Biochemist: The target is a DUF4145 domain-containing protein from Pseudomonadota.

Target sequence: MWSLKRISDHHGNVDFNVSGEAPLAEWNLLPRGTAKPFPEYIPQALRADYEEACLIANLSPKASATLCRRCLQGMIRDFWKTNTKSNRLWDEIKAIKDRLDEDTWRAIVAVKDLGNIGAHMEGDVNVIVDVEPDEARLLIGLIESLFDDWYIQREQRRKRNADLIAAAEAKRTSEPAAKSSTGEGSQQ

Starting minibinder: SERRITDYLLVDKETGIVVRLRLIQENFDAQGRPLLARLKIKAQSPGALDRVRRDYARIRDQIVAAQ

The predicted pose of the binder on its target:
Amino acid sequence: MWSLKRISDHHGNVDFNVSGEAPLAEWNLLPRGTAKPFPEYIPQALRADYEEACLIANLSPKASATLCRRCLQGMIRDFWKTNTKSNRLWDEIKAIKDRLDEDTWRAIVAVKDLGNIGAHMEGDVNVIVDVEPDEARLLIGLIESLFDDWYIQREQRRKRNADLIAAAEAKRTSEPAAKSSTGEGSQQ
Amino acid sequence: SERRITDYLLVDKETGIVVRLRLIQENFDAQGRPLLARLKIKAQSPGALDRVRRDYARIRDQIVAAQ
């Protein structure tokens, strides 16, 4: 459970621009139903489709779902480096099934089984299927989850490993000479 | 246009994870309600950010209720 406490203006402003640590996320709270912030290492074309899908989800759920389909296909092709040539999103999802953990696969299947989402995923990308607003928002939620589980998790692992490597290098550089490797090129 | 910045400390009571929040509100209507609002989130680790992200709706509602 989260506890929220307002910080007074004179007790050390939160610095979101300090060197070495940037703000990790930004959320648009108003207007309601706005897109979640996602970091710039996720390709802009994918974030743009997701953001537009969020903006129009209530106004045109089928247009929103079409943007979600395009976004998800792009994510599959970009993240998994697939060469699947299909106009059906479901074919591209099945092509990566063996690379997905069980929880991710089960979540995709659960979303596919709801309402018109399955027909939308199985249909040709050029066929527009009527979609309810809550179904469009489920597709949006799936994209958000996969942004987290694929792109953000990959970057977190990369950063964690880079930090580990840097820490190990710092310790090796500061070790007593008796333990240091001699005759090798400089390292740092 | 008027712009209001409010800073918060968000603490997970079970784990003690601490997250810093900055609420930026803009474009206030005649009743003093903002038309735009953004929340900047700074966490100490990727894991802390992941916890915050999982609870997005709950945290959003707490921020709104605090207004």
């Amino acid at each position: 459970m989260w506890s929220l406490k307002r910080i007074s203006d004179h007790h050390g402003n939160v610095d979101f621009n300090v060197s070495g640590e940037a703000p990790l996320a930004e959320w648009n709270l108003l207007p309601r139903g706005t897109a979640k912030p996602f970091p710039e290492y996720i390709p802009q074309a994918l974030r743009a489709d997701y953001e537009e899908a969020c903006l129009i989800a209530n106004l045109s759920p089928k247009a929103s779902a079409t943007l979600c389909r395009r976004c998800l296909q792009g994510m599959i092709r970009d993240f998994w480096k697939t060469n699947t040539k299909s106009n059906r999103l479901w074919d591209e999802i099945k092509a990566i099934k063996d690379r997905l953990d069980e929880d991710t696969w089960r979540a995709i299947v659960a979303v596919k089984d709801l309402g018109n989402i399955g027909a939308h995923m199985e249909g040709d990308v050029n066929v527009i299927v009527d979609v309810e607003p809550d179904e469009a928002r489920l597709l949006i939620g799936l994209i958000e989850s996969l942004f987290d589980d694929w792109y953000i998790q990959r970057e977190q692992r990369r950063k964690r490993n880079a930090d580990l490597i840097a820490a190990a290098e710092a310790k090796r550089t500061s070790e007593p000479a008796a333990k240091s490797s001699t005759g090798e090129g400089s390292q740092q | 246009s008027e712009r209001r910045i409010t800073d918060y400390l968000l603490v997970d009571k079970e784990t003690g994870i601490v997250v810093r929040l900055r609420l930026i509100q803009e474009n206030f209507d005649a009743q003093g309600r903002p038309l735009l609002a953004r929340l900047k989130i700074k966490a100490q680790s990727p894991g802390a950010l992941d916890r915050v992200r999982r609870d997005y709706a709950r945290i959003r509602d707490q921020i709104v209720a605090a207004q």

All structures and binding effects here are computed predictions, untested by experiment.

The first round gives the binder lysine in place of Arg20, glutamate in place of Arg38 and phenylalanine in place of Tyr56. The originals meet target Val14, Glu26 and Trp27, respectively. True or false: predicted binding falls below the starting design's.

Structural biologist: True, it is predicted to bind less well, so the start remains the parent. No reliable pose emerges. Turning the salt bridge with target Glu26 into a like-charge pair could hurt, but that mutation isn't isolated.

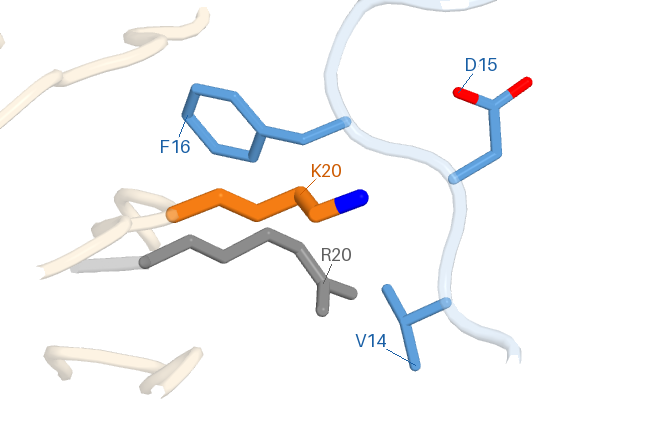
Lysine (orange) in place of binder Arg20 (gray), with target Val14, Asp15 and Phe16 (blue). Here and below, any dashes link polar atoms that lie close in one sampled model; the text follows the consensus of the predictions, so the two can differ.

Biochemist: Binder Tyr8 lies against target Leu4, Lys5 and Arg6. With proline in its place, would binding suffer?

Structural biologist: No, it is predicted to hold steady, and the parent stays. Proline usually disrupts strands, and the uncertain pose leaves this tolerance unexplained.

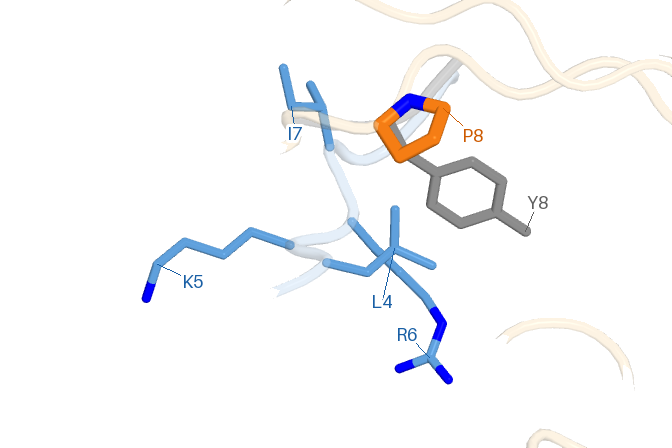
Proline in place of binder Tyr8, with target Leu4 through Ile7.

Biochemist: Next come asparagine in place of Asp7, which pairs backbones with target Ile7, and arginine in place of Lys40, which touches target Phe16 and Glu26. I claim variant and parent bind about equally. True?

Structural biologist: True, as predicted, and neither mutation is kept. Both are conservative, which may explain it, though the pose is unresolved.

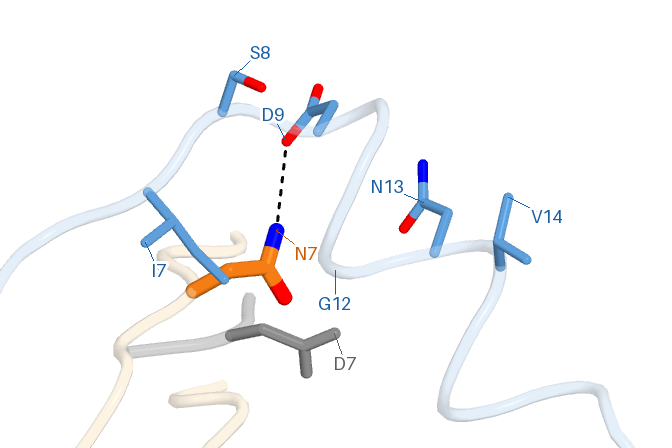
Asparagine in place of binder Asp7, with target Ile7, Asp9 and Val14.

Biochemist: Now the binder takes tyrosine in place of Lys40, valine in place of Gln44, which lacks a steady contact, and isoleucine in place of Tyr56, beside target Trp27. True or false: it no longer matches the parent.

Structural biologist: True, modelled binding weakens. Without a dependable pose, I can't apportion the blame.

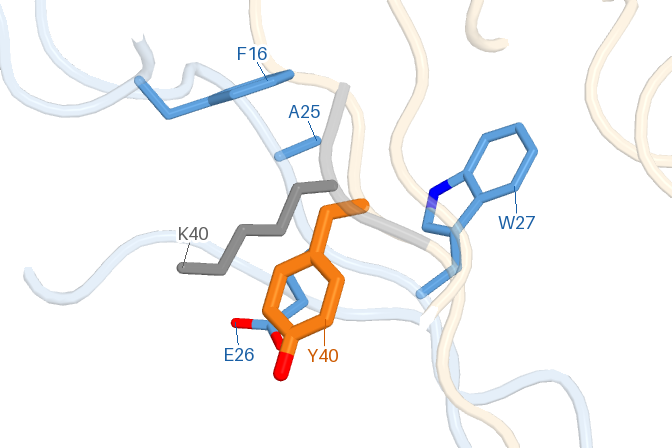
Tyrosine in place of binder Lys40, overlaid on the parent's pose, with target Phe16 and Glu26.

Biochemist: Take alanine in place of Arg20, beside target Val14, and aspartate in place of Ala37, whose backbone bonds to target Leu29 and Leu30. Would binding suffer?

Structural biologist: Yes, it is expected to. A carboxylate beside leucines might be costly, but the pose is uncertain and either mutation could be responsible.

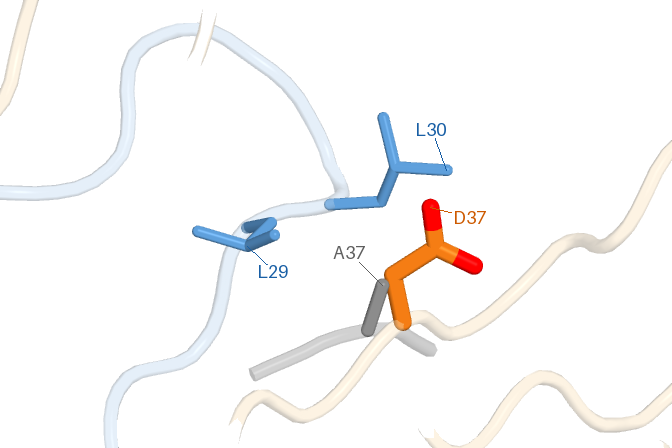
Aspartate in place of binder Ala37, with target Leu29 and Leu30.

Biochemist: Then consider just arginine in place of binder Ala37. My claim is that binding stays about equal.

Structural biologist: True in the prediction, so alanine stays. Arginine preserves the backbone bonds and touches both target leucines, perhaps because its long stem, unlike aspartate's, holds the charge clear.

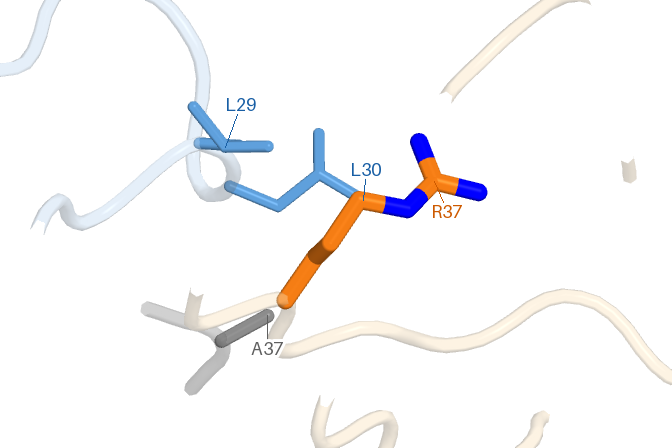
Arginine in place of binder Ala37, with target Leu29 and Leu30.

Biochemist: Arg53, on the binder's helix, only grazes target Ala25, Trp27 and Phe38. True or false: with tyrosine in its place, binding falls off.

Structural biologist: False; predicted binding improves, and this becomes the parent. Tyrosine settles against those residues plus target Pro37 and Pro39. An aromatic ring probably suits this nonpolar patch better than a charge does.

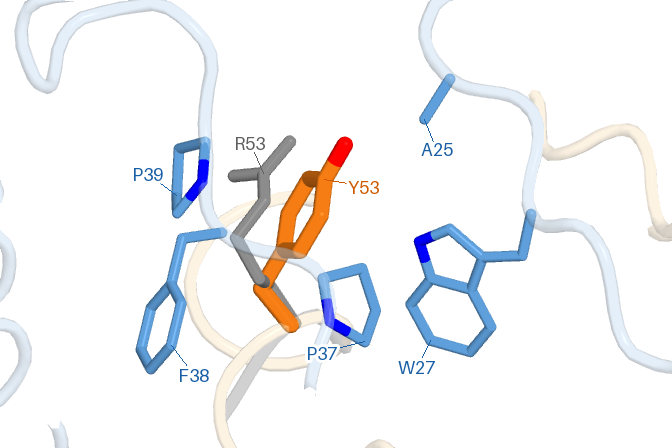
Tyrosine in place of binder Arg53, the old binder overlaid on the new pose, with target Ala25, Trp27 and Pro37 through Pro39.

Biochemist: Binder Lys13, in a loop, pairs backbones with target Met1 and touches target Ser3. Would glutamine in its place hurt?

Structural biologist: No, computed binding holds steady, and lysine stays. Glutamine keeps both contacts, suggesting the charge matters little.

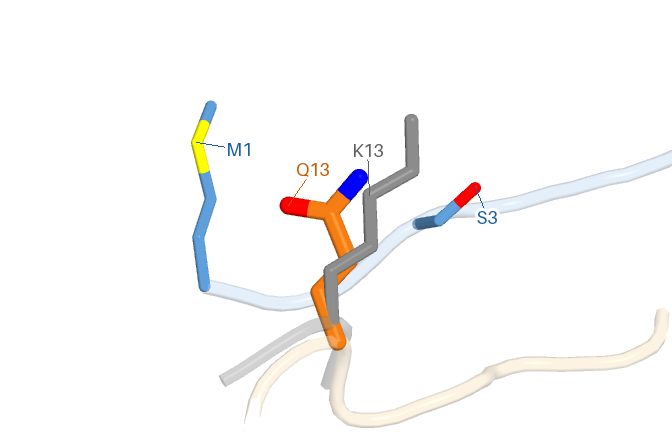
Glutamine in place of binder Lys13, with target Met1 and Ser3.

Biochemist: Now put glutamine in place of binder Thr6, Asp7 and Leu49. The first two meet target Arg6 and Ile7, the third target Leu24 and Ala25. Is it true that binding is about unchanged?

Structural biologist: False; it is predicted to be far worse, with no trustworthy pose. Disturbed strand pairing or lost hydrophobic contact could each contribute.

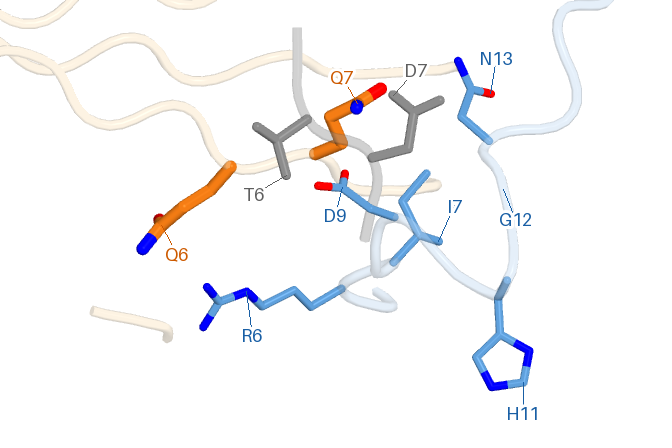
Glutamines in place of binder Thr6 and Asp7, with target Arg6, Ile7 and Asp9.

Biochemist: Next are arginine in place of Val11, backbone-paired with target Ser3, and asparagine in place of Asp12, which contacts target Met1 and Trp2. True or false: this binds less well.

Structural biologist: False; it is predicted to bind better, and both carry forward. Binder Arg11 adds a hydrogen bond from its backbone to target Ser3, while Asn12 stays against target Trp2 but loses the bond to Met1. Those small shifts don't reveal which mutation helps.

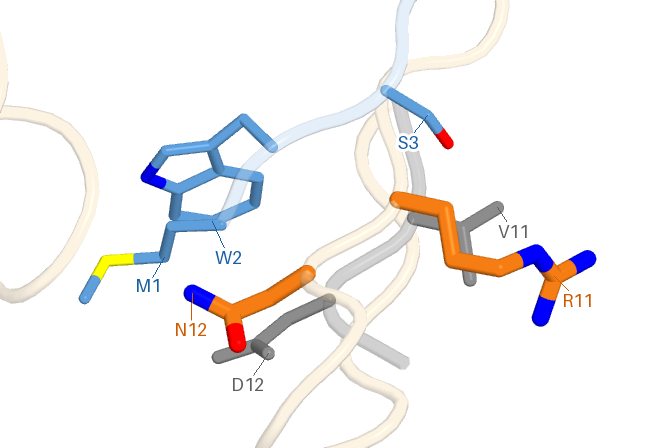
Arginine and asparagine in place of binder Val11 and Asp12, with target Met1 through Ser3.

Biochemist: Binder Arg51 rests against target Trp2. Would binding suffer with lysine in its place?

Structural biologist: No, it is expected to hold, and the parent stands. Lysine, similarly long and positive, makes the same contact.

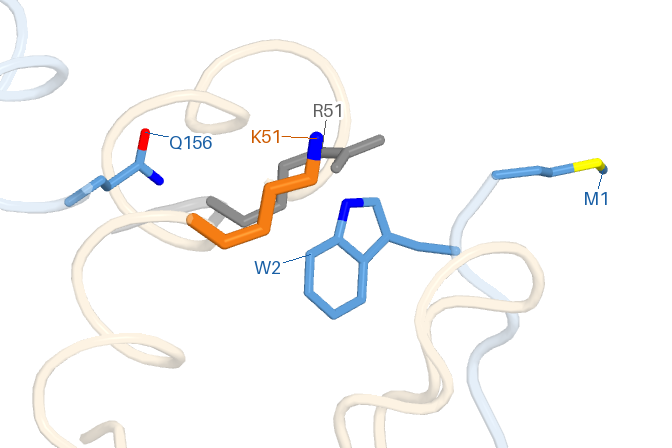
Lysine in place of binder Arg51, with target Met1, Trp2 and Gln156.

Biochemist: Consider tryptophan in place of both Ile17, against target Trp2, and Tyr56, against target Trp27, Lys36 and Pro37. I claim a tie with the parent.

Structural biologist: False; modelled binding is far worse. Binder Trp56 keeps those neighbours, but Trp17 hardly reaches target Trp2, and binder Ile63 loses target Leu4. The extra bulk may distort the fit at either site.

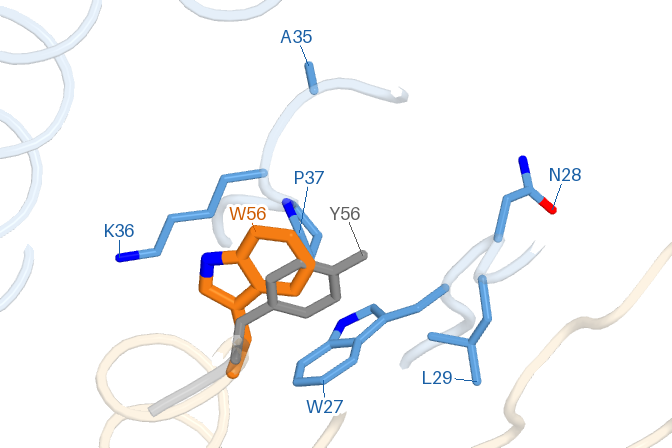
Tryptophan in place of binder Tyr56, with target Trp27, Lys36 and Pro37.

Biochemist: Ala57, on the binder's helix, has no steady contact. True or false: aspartate in its place weakens binding.

Structural biologist: False; predicted binding strengthens, giving a new parent. Aspartate forms a salt bridge with target Lys36, the likely reason, and binder Arg20 also gains one with target Asp15.

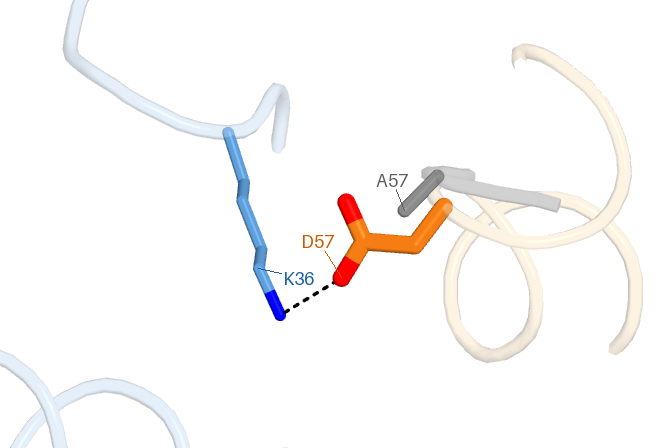
Aspartate in place of binder Ala57, with target Lys36.

Biochemist: Suppose serine in place of Arg11, by target Ser3; glutamate in place of Ile41, against target Ala25 and Trp27; and methionine in place of Gln62, hydrogen-bonded to target Trp2's backbone. Would binding suffer?

Structural biologist: Yes, severely, by prediction. Strand pairing survives, but glutamate puts charge on a nonpolar surface, methionine gives up the hydrogen bond, and the bridge to target Asp15 disappears. Any of these might contribute.

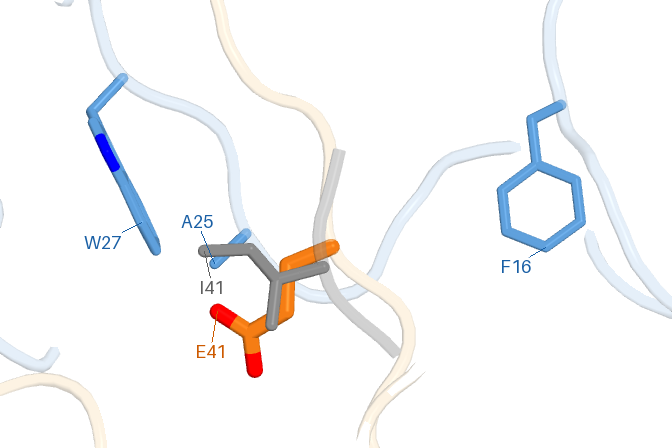
Glutamate in place of binder Ile41, with target Phe16, Ala25 and Trp27.

Biochemist: Glutamine in place of binder Lys13 and lysine in place of Arg51 return, alongside glutamate in place of Lys42, which touches target Phe16 and Ala22. About equal to the parent: true or false?

Structural biologist: False; computed binding is better, and all three are kept. Binder Glu42 additionally reaches target Leu24, and binder Arg54 gains a salt bridge with target Asp149. The returning mutations were neutral on earlier parents, which hints at Glu42 without isolating it.

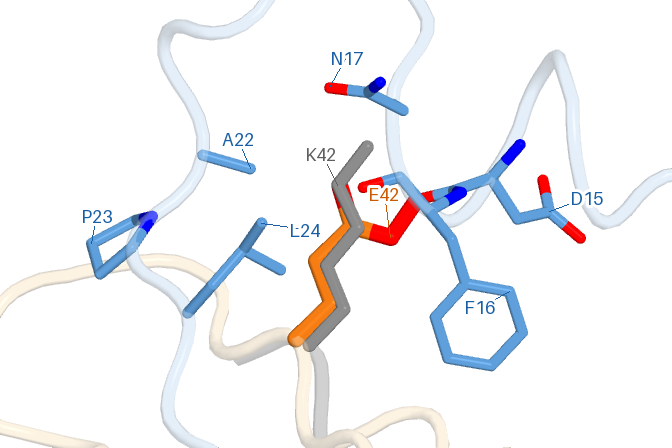
Glutamate in place of binder Lys42, with target Phe16, Ala22 and Leu24.

Biochemist: Next, lysine in place of Arg20, now against target Phe16; aspartate in place of Leu36, which skims target Leu30 and Pro31; and leucine in place of Gln62, by target Trp2. True or false: binding declines.

Structural biologist: False; it is predicted to bind just as well, and the parent stays. Binder Lys20 gains a hydrogen bond to target Asp15's backbone, while Leu62 still touches target Trp2 but loses the bond there. The changes may offset each other.

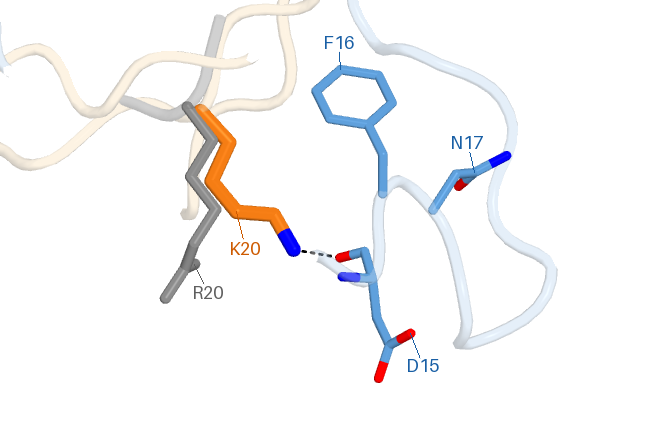
Lysine in place of binder Arg20, with target Asp15, Phe16 and Asn17.

Biochemist: Would binding suffer with only aspartate in place of binder Leu36?

Structural biologist: Yes, predicted binding drops, so its earlier companions may have compensated. Aspartate also merely skims the target, and binder Arg54 switches from target Asp149 to Asp148. The contacts offer no clear explanation.

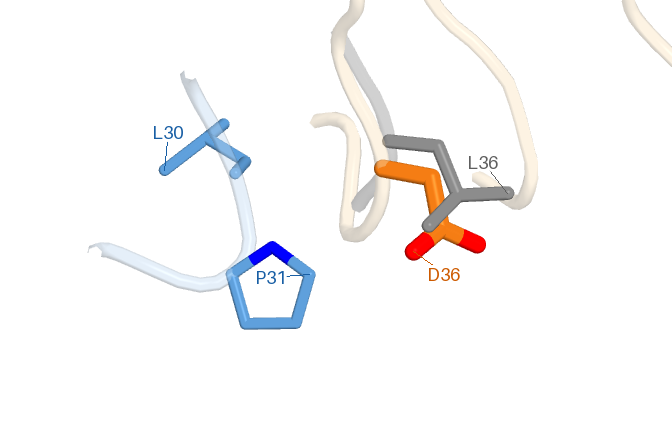
Aspartate in place of binder Leu36, with target Leu30 and Pro31.

Biochemist: Take proline in place of Glu14, which brushes target Met1; aspartate in place of Glu42, against target Phe16, Ala22 and Leu24; and lysine in place of Gln62, bonded to target Trp2. I claim binding is about equal.

Structural biologist: False; it is modelled as worse. Binder Lys62 keeps its bond and Pro14 stays peripheral, but Asp42 scarcely reaches target Leu24, and binder Ala43 loses its backbone pairing with target Pro23. The shorter acid or the rigid proline could be responsible.

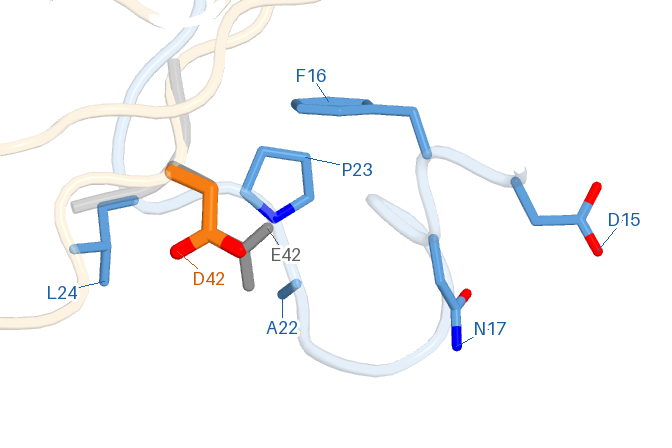
Aspartate in place of binder Glu42, with target Phe16, Ala22 and Leu24.

Biochemist: Which design is best overall?

Structural biologist: The one carrying Arg11, Asn12, Gln13, Glu42, Lys51, Tyr53 and Asp57, predicted to bind far better than the start, with a confidently modelled interface: SERRITDYLLRNQETGIVVRLRLIQENFDAQGRPLLARLKIEAQSPGALDKVYRDYDRIRDQIVAAQ

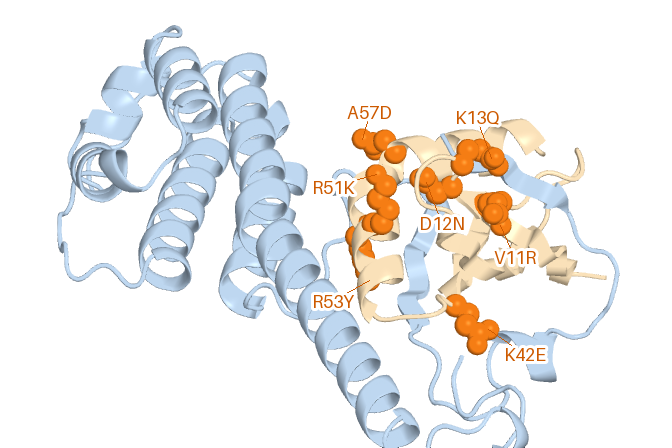
The final complex, target pale blue and binder pale orange, with mutated side chains as orange spheres.

Biochemist: What does this target want from a binder?

Structural biologist: The predictions favor backbone pairing along two stretches: binder residues 7 to 13 with target Met1 to Ile7, and binder residues 37 to 43 with target Pro23 to Leu30. They also favor covering the target's Trp2 and Trp27 with nonpolar side chains, including binder Ile17, Leu39, Ile41, Val52 and Ile59.

The clearest predicted gains come from tyrosine at binder position 53, on the patch around target Trp27 and Phe38, and aspartate at 57, facing target Lys36. More tentatively, the predictions favor glutamate at binder position 42, tyrosine at 56, leucine at 49 and a positive residue at 38, opposite target Glu26. They disfavor aspartate alone at binder position 36 and, judging only from combined mutations, acids at 37, 38 or 41 and tryptophans at 17 and 56.